# Fitting a helical minibinder to Thoeris ThsB

How do you hold on to a surface where oily and charged side chains sit side by side? That is the problem posed by this site on the bacterial Thoeris protein ThsB, a TIR-like domain protein. Aromatic rings and a methionine lie among lysines and aspartates, and a binder has to cover the former without stranding the latter away from water or a partner.

Here is our target: MITKKRAFISFDIDHDEYVKKMLVGQAKFPDSPFEFKDNSVKEHLTGDWKEKVRRRMDNVDIVIVLCGTQTHTASGVAAELTIAKGKGKPYFLLTAYPDKSCTKPKSASTSDKAYKWTWDNLKKLIDGAR

And here is the starting minibinder: SIEAILRAVPPSIRLLALAAVSQARRKRRESVRRARGGSRKAAKDAIVYRDVLLELIRDFLEEARRRMQ

Predicted starting complex, target first:
Amino acid sequence: MITKKRAFISFDIDHDEYVKKMLVGQAKFPDSPFEFKDNSVKEHLTGDWKEKVRRRMDNVDIVIVLCGTQTHTASGVAAELTIAKGKGKPYFLLTAYPDKSCTKPKSASTSDKAYKWTWDNLKKLIDGAR
Amino acid sequence: SIEAILRAVPPSIRLLALAAVSQARRKRRESVRRARGGSRKAAKDAIVYRDVLLELIRDFLEEARRRMQ
């Protein structure tokens, strides 16, 4: 039995949605160490969206934070990382673009490193390597 | 045209899409090769990689179309 980690993906919906779709595609590989169901947050405009995020995080093993060029301005990503930290969820930050200067959410600490997005790194990060 | 599609998508996104598509193609080819050697798991994997490959291409074309509008 191959047990895949259930992942929550936090990303800047205004700028990085296509990059998130590519990560979703990699998750569907038979040899992927992680999986997730539909975690589109396009309809998160209701007043209780943080409660929906808390519930989804109760059902995942790890949080992946995609860091684009404007992620430091994405208050939704900052809030999602704060929630993950508060719940003690394992998480890691992943740079979305190899050729650009990517930024971290405001709730990231100085010890939170953003790792290069490669298949090898992704597999190691899911396994807990830091 | 293919040129117009490529110009609609920033270089950084084109690079990511190419890398993802190339990876799915390689994994599919490897699974097809193993399936010809008799592996039933590889035959099933080849179908999954094909479906992911098609999804990645569709997602890229959708993004390019969105940016061309």

Every structure and every effect on binding here comes from a prediction model, with no laboratory measurement behind it. In each round, a script makes changes to the best design so far, which we call the reference.

## Around the target's Tyr18 and Tyr97

Round 1 models S12Y/L16F/F60H, and the combination appears to impair binding severely. On the binder's second helix, Ser12 rests against the target's Lys100, and Leu16 nestles among the target's Met22, Tyr97 and Trp117. The new Tyr12 finds no lasting partner, and Phe16 only grazes the surface. On the third helix, His60 keeps phenylalanine's contact with target Tyr18 and adds a hydrogen bond. The lost packing may matter, but we cannot yet divide the blame.

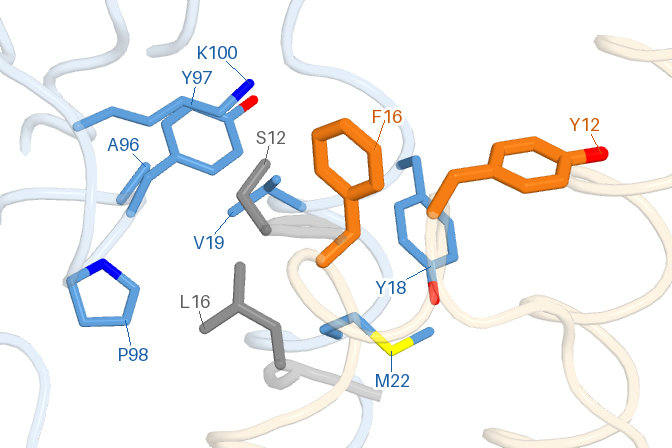
L16F and S12Y near target Met22, Tyr97 and Lys100, with old side chains in gray, new ones in orange and target residues in blue. Dashes in these pictures mark polar contacts in a single prediction; only those that persist from model to model count as bonds in the text.

In round 2, S12Y/Q23Y/K27F, placed in the reference, shifts predicted binding sharply for the worse. The binder's Gln23 normally hydrogen-bonds to target Gln26, and its Lys27 forms a salt bridge with target Asp31, which phenylalanine cannot do. The model cannot place this variant reliably, so we do not know what the new rings touch.

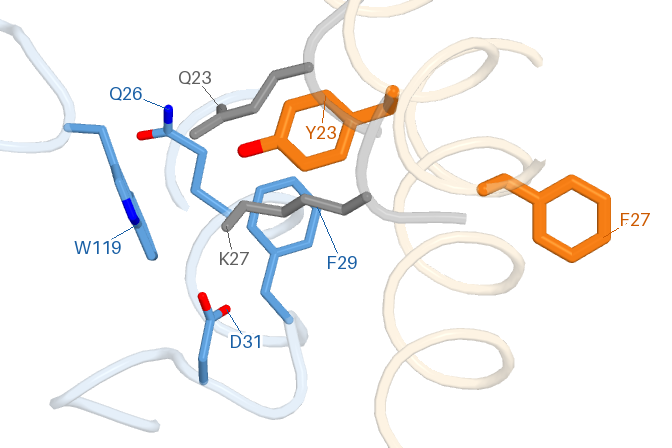
Q23Y and K27F laid onto the reference pose, beside target Gln26, Phe29, Asp31 and Trp119.

According to the model, round 3's L16Y/A17G/D59S greatly decreases binding. The binder's Tyr16 keeps target Tyr97 but gives up Met22 and Trp117, and binder Ser12 comes away from target Lys100. Gly17 and Ser59 merely brush the target, like the residues they replace, although glycine may also loosen the helix.

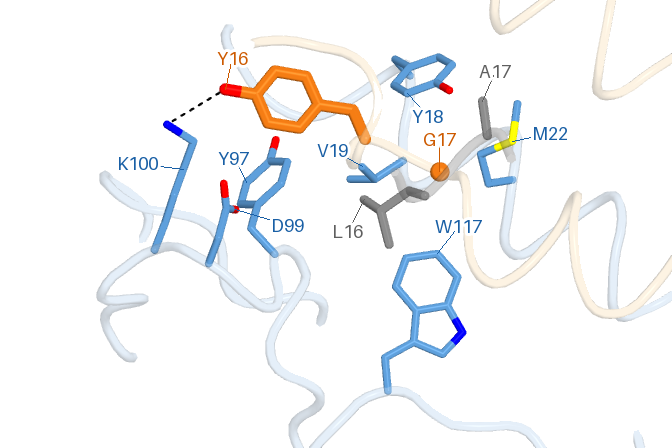
L16Y and A17G with target Tyr18, Met22, Tyr97 and Trp117.

The binder bearing I13R/E55L/F60N, in round 4, is predicted to stick far worse than the reference. It trades Ile13 and Phe60, both lying against target Tyr18, for polar residues, and gives up the charge with which Glu55 pairs with target Lys28. Any of these could be costly, and no trustworthy pose emerges to help us choose.

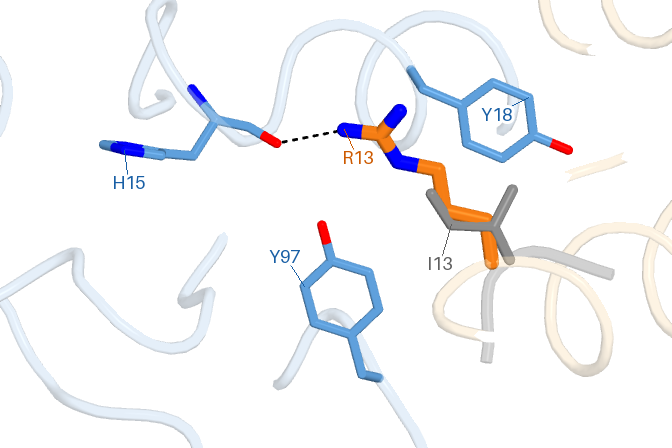
I13R with target His15, Tyr18 and Tyr97.

What we model in round 5 is S12L/E55W/E63F, and it appears to weaken binding greatly. Here polar binder residues facing the target's Lys100, Lys28 and Tyr18 turn hydrophobic, and the variant's placement is uncertain. Simply making this face greasier does not seem to help.

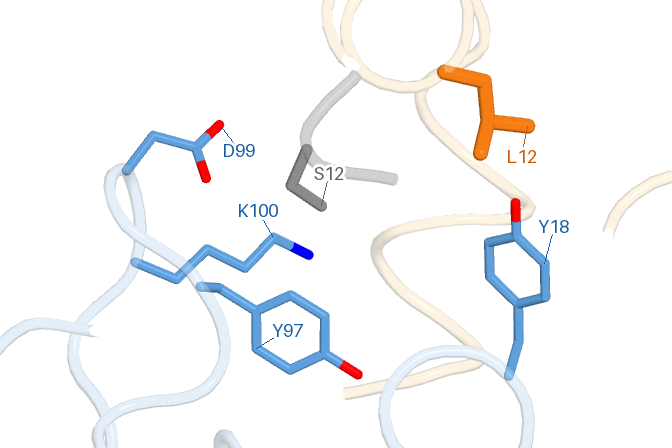
S12L superimposed on the reference pose, near target Tyr97, Asp99 and Lys100.

Round 6 puts S12L alone into the reference, and computed binding takes a large unfavorable shift. The binder's Leu12 keeps serine's contact with target Lys100 and even reaches Tyr97, so the contacts do not explain the loss. My inference is that this position beside a charged loop prefers something small and polar, which would fit the tyrosine variants too.

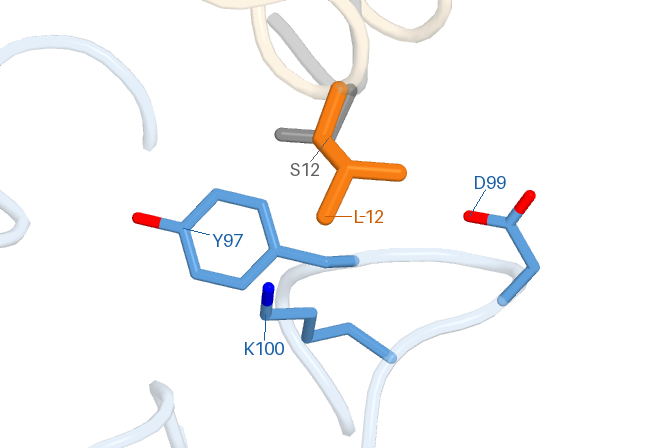
S12L beside target Tyr97, Asp99 and Lys100.

## Along the target's Met22 helix to the Phe29 loop

In round 7, the model says that L16I/A17Q/Y49A decreases binding substantially. Locally, things look reasonable: binder Ile16 sits against target Val19, Met22 and Tyr97, and binder Gln17 hydrogen-bonds to target Tyr18. But the binder's Tyr49 covers target Phe29 and Pro30 and hydrogen-bonds to Asp31, and alanine does none of that. Binder Arg66 also ends up near the like-charged target Lys21. Both are plausible costs, though neither is isolated.

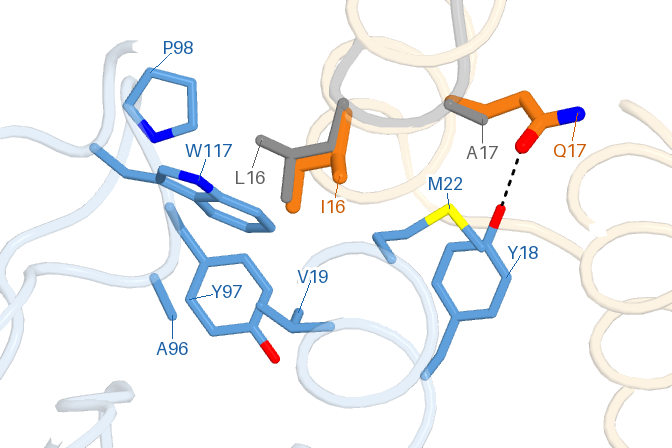
L16I and A17Q among target Tyr18, Val19, Met22 and Tyr97.

With K27G/D45Y/D59W, round 8's binder is expected to hold on much less well than the reference. Glycine removes the side chain that leans on target Phe29 and pairs with Asp31, while bulky rings replace aspartates near the target's Pro30 and Lys21. Lacking a dependable pose, we can only suspect lost pairing or crowding.

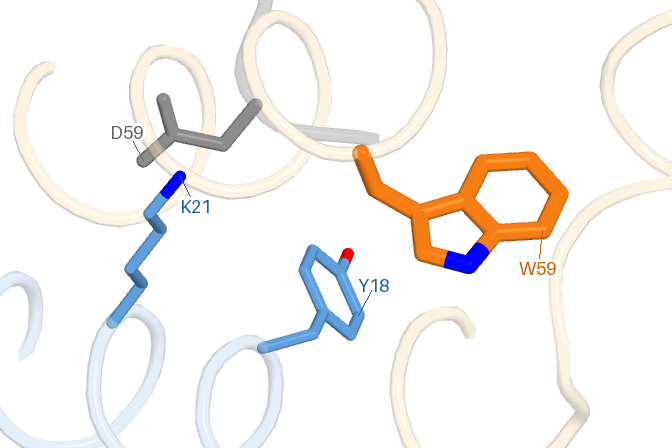
D59W laid onto the reference pose, next to target Tyr18 and Lys21.

Round 9 models F60H by itself, and it appears to impair binding heavily. The binder's His60 still lies against target Tyr18 and gains a hydrogen bond to it, so the contacts alone offer no reason. Perhaps that bond fails to repay the cost of taking a polar ring out of water. This change could account for much of round 1.

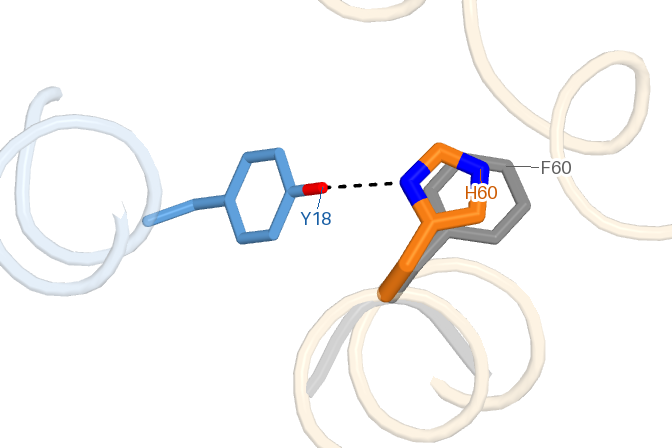
F60H beside target Tyr18.

Placed in the reference for round 10, L16N/A17I/Q23W moves predicted binding far in the unfavorable direction. Asparagine brings a polar amide to the position facing target Met22 and Tyr97, and tryptophan replaces the binder's hydrogen-bond partner for target Gln26. The model settles on no convincing arrangement, so these remain possible causes. Our reference is still the starting design.

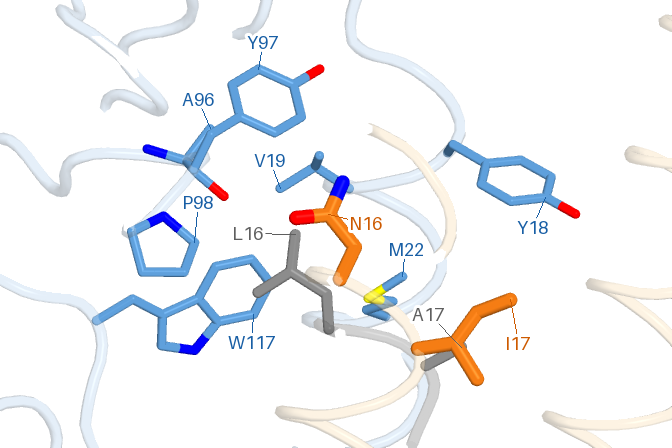
L16N and A17I with target Tyr18, Met22, Tyr97 and Trp117.

## The flanking loops and the binder's periphery

According to the model, L15K/A19K/V48I increases binding in round 11. Where binder Leu15 only skims target Asp99, Lys15 forms a salt bridge. Where binder Ala19 has no stable partner, Lys19 hydrogen-bonds to the backbone of target Trp117. Binder Ile48 keeps valine's contact with target Pro30, while binder Gln23 loses touch with target Trp119. The long lysines plausibly help by reaching polar groups at the rim, but the credit belongs to the whole set, which becomes the reference.

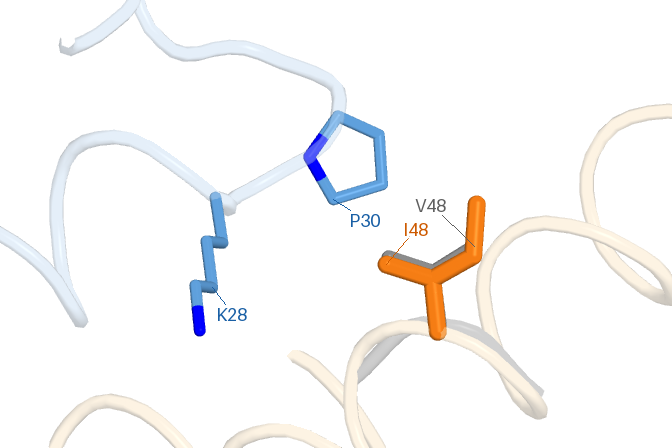
V48I beside target Lys28 and Pro30.

In round 12, the binder bearing R14I is predicted to stick better than that reference. Neither arginine nor isoleucine at this second-helix position makes steady contact with the target, and binder Leu16 actually loses its contact with target Trp117. The interface does not explain the gain, which may arise within the binder itself. We carry R14I forward.

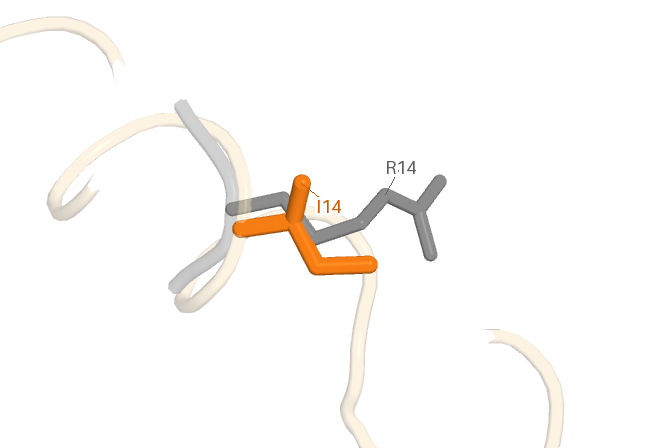
R14I, with no target residue near enough to be drawn.

What we model in round 13 is K27R/V52T/A64V, and it appears to damage binding badly. Binder Arg27 preserves the contacts with target Phe29 and Asp31, but loses one that Lys27 now makes with target Trp119. Binder Thr52 stays on target Gly25 and Phe29 but leaves Lys28, and Val64 makes no lasting contact. A hydroxyl in that nonpolar spot at position 52 may be expensive, though it is not tested alone.

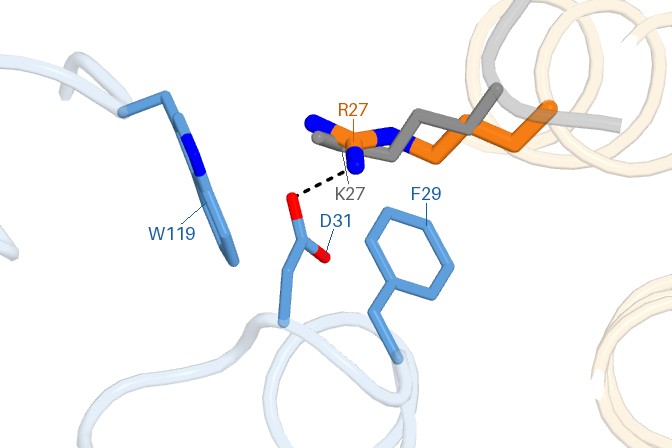
K27R with target Phe29, Asp31 and Trp119.

Round 14 places I47K/Y49N/D59L in the reference, and predicted binding falls steeply. Binder position 47 has no steady target contact to lose, and Asp59 only a glancing one. Replacing Tyr49, however, again removes the ring that covers target Phe29 and Pro30. That is my suspect, although the pose is too uncertain to confirm it. The reference stays as it is.

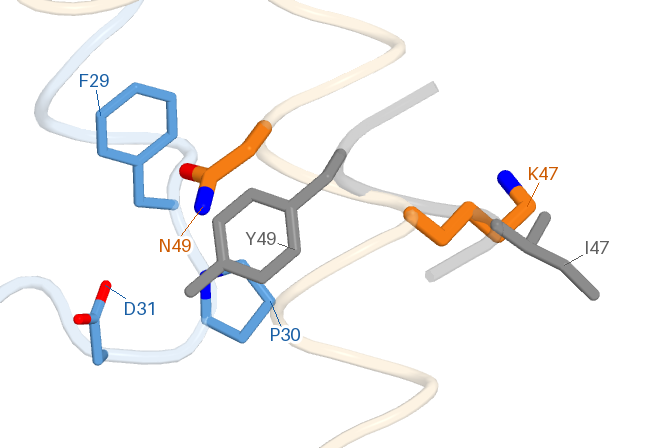
Y49N and I47K superimposed on the reference pose, with target Phe29, Pro30 and Asp31.

## Around the target's Val19 and Met22

For round 15, the model indicates that L16V/L56Y/D59L increases binding. Binder Leu16 by now rests only on target Tyr97, whereas the shorter Val16 also meets Val19 and Met22. Binder Tyr56 keeps leucine's contact with target Met22, adds Gly25, and hydrogen-bonds to the backbone of Met22 and Gln26. Binder Leu59 settles against target Lys21 and Met22, which aspartate hardly reaches. Nearby, the binder's Ala17 and Ala20 close onto target Tyr18 and Met22, respectively. Together the changes seem to enclose the methionine more fully, and we keep all three.

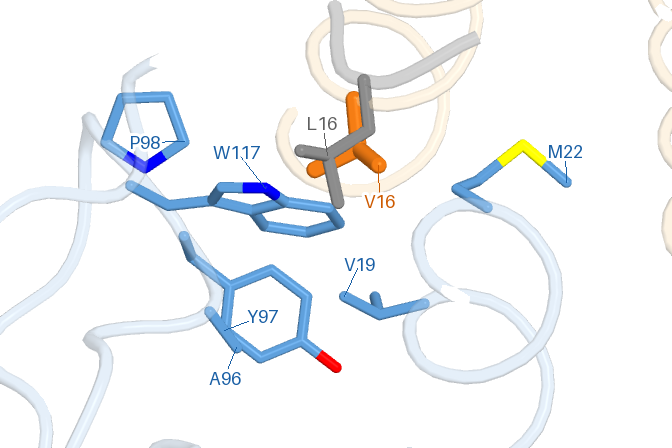
L16V among target Val19, Met22, Tyr97 and Trp117.

The binder bearing K15N/V16E/D45L, in round 16, is expected to stick far worse than the reference. Asparagine cannot form the salt bridge to target Asp99, glutamate brings a charge to the nonpolar patch around target Val19 and Met22, and leucine replaces the aspartate against target Pro30. The first two look chemically unfavorable, but there is no reliable pose to check. None is kept.

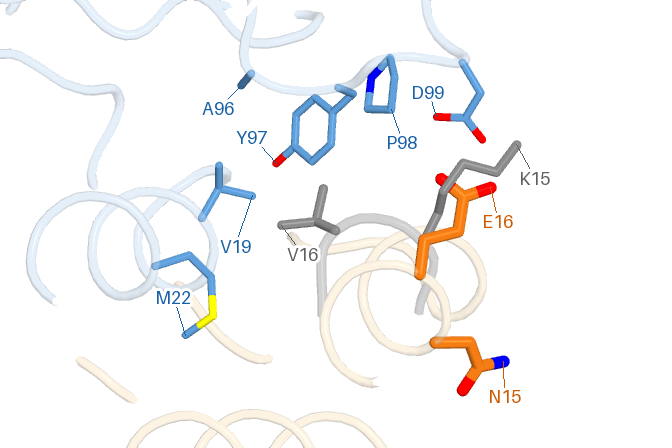
V16E and K15N laid onto the reference pose, near target Val19, Met22, Tyr97 and Asp99.

## The whole interface

The best design comes from round 15 and carries R14I/L15K/L16V/A19K/V48I/L56Y/D59L. It is predicted to bind far better than the start, and its interface is modeled with confidence.

Here is its sequence: SIEAILRAVPPSIIKVALKAVSQARRKRRESVRRARGGSRKAAKDAIIYRDVLLEYIRLFLEEARRRMQ

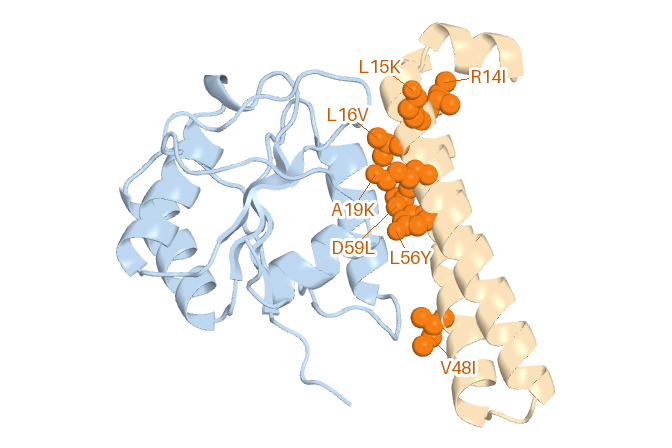
The final complex, with the target in pale blue, the binder in pale orange and side chains that differ from the start as orange spheres.

So what does this target want? The predictions favor a largely nonpolar center, with the binder's compact Val16, Ala20, Tyr56 and Leu59 around target Met22, and its Ile13 and Phe60 against target Tyr18. Tyr56 also offers a hydroxyl to the target's backbone. At the target's loop from Phe29 to Asp31, they favor keeping the binder's aromatic Tyr49 and positive Lys27, with aliphatic residues at 48 and 52. At the rim, they favor a small Ser12 and lysines at 15 and 19 that reach target Asp99 and the Trp117 backbone.

The clearest things to avoid in the binder are leucine at 12 and histidine at 60, each tested alone. Aromatic or polar residues at 16 and removal of Tyr49 also fare poorly, though always alongside other changes. And an added contact is no guarantee: predicted binding can fall when one appears, and can rise through a residue like Ile14 that has no steady contact with the target.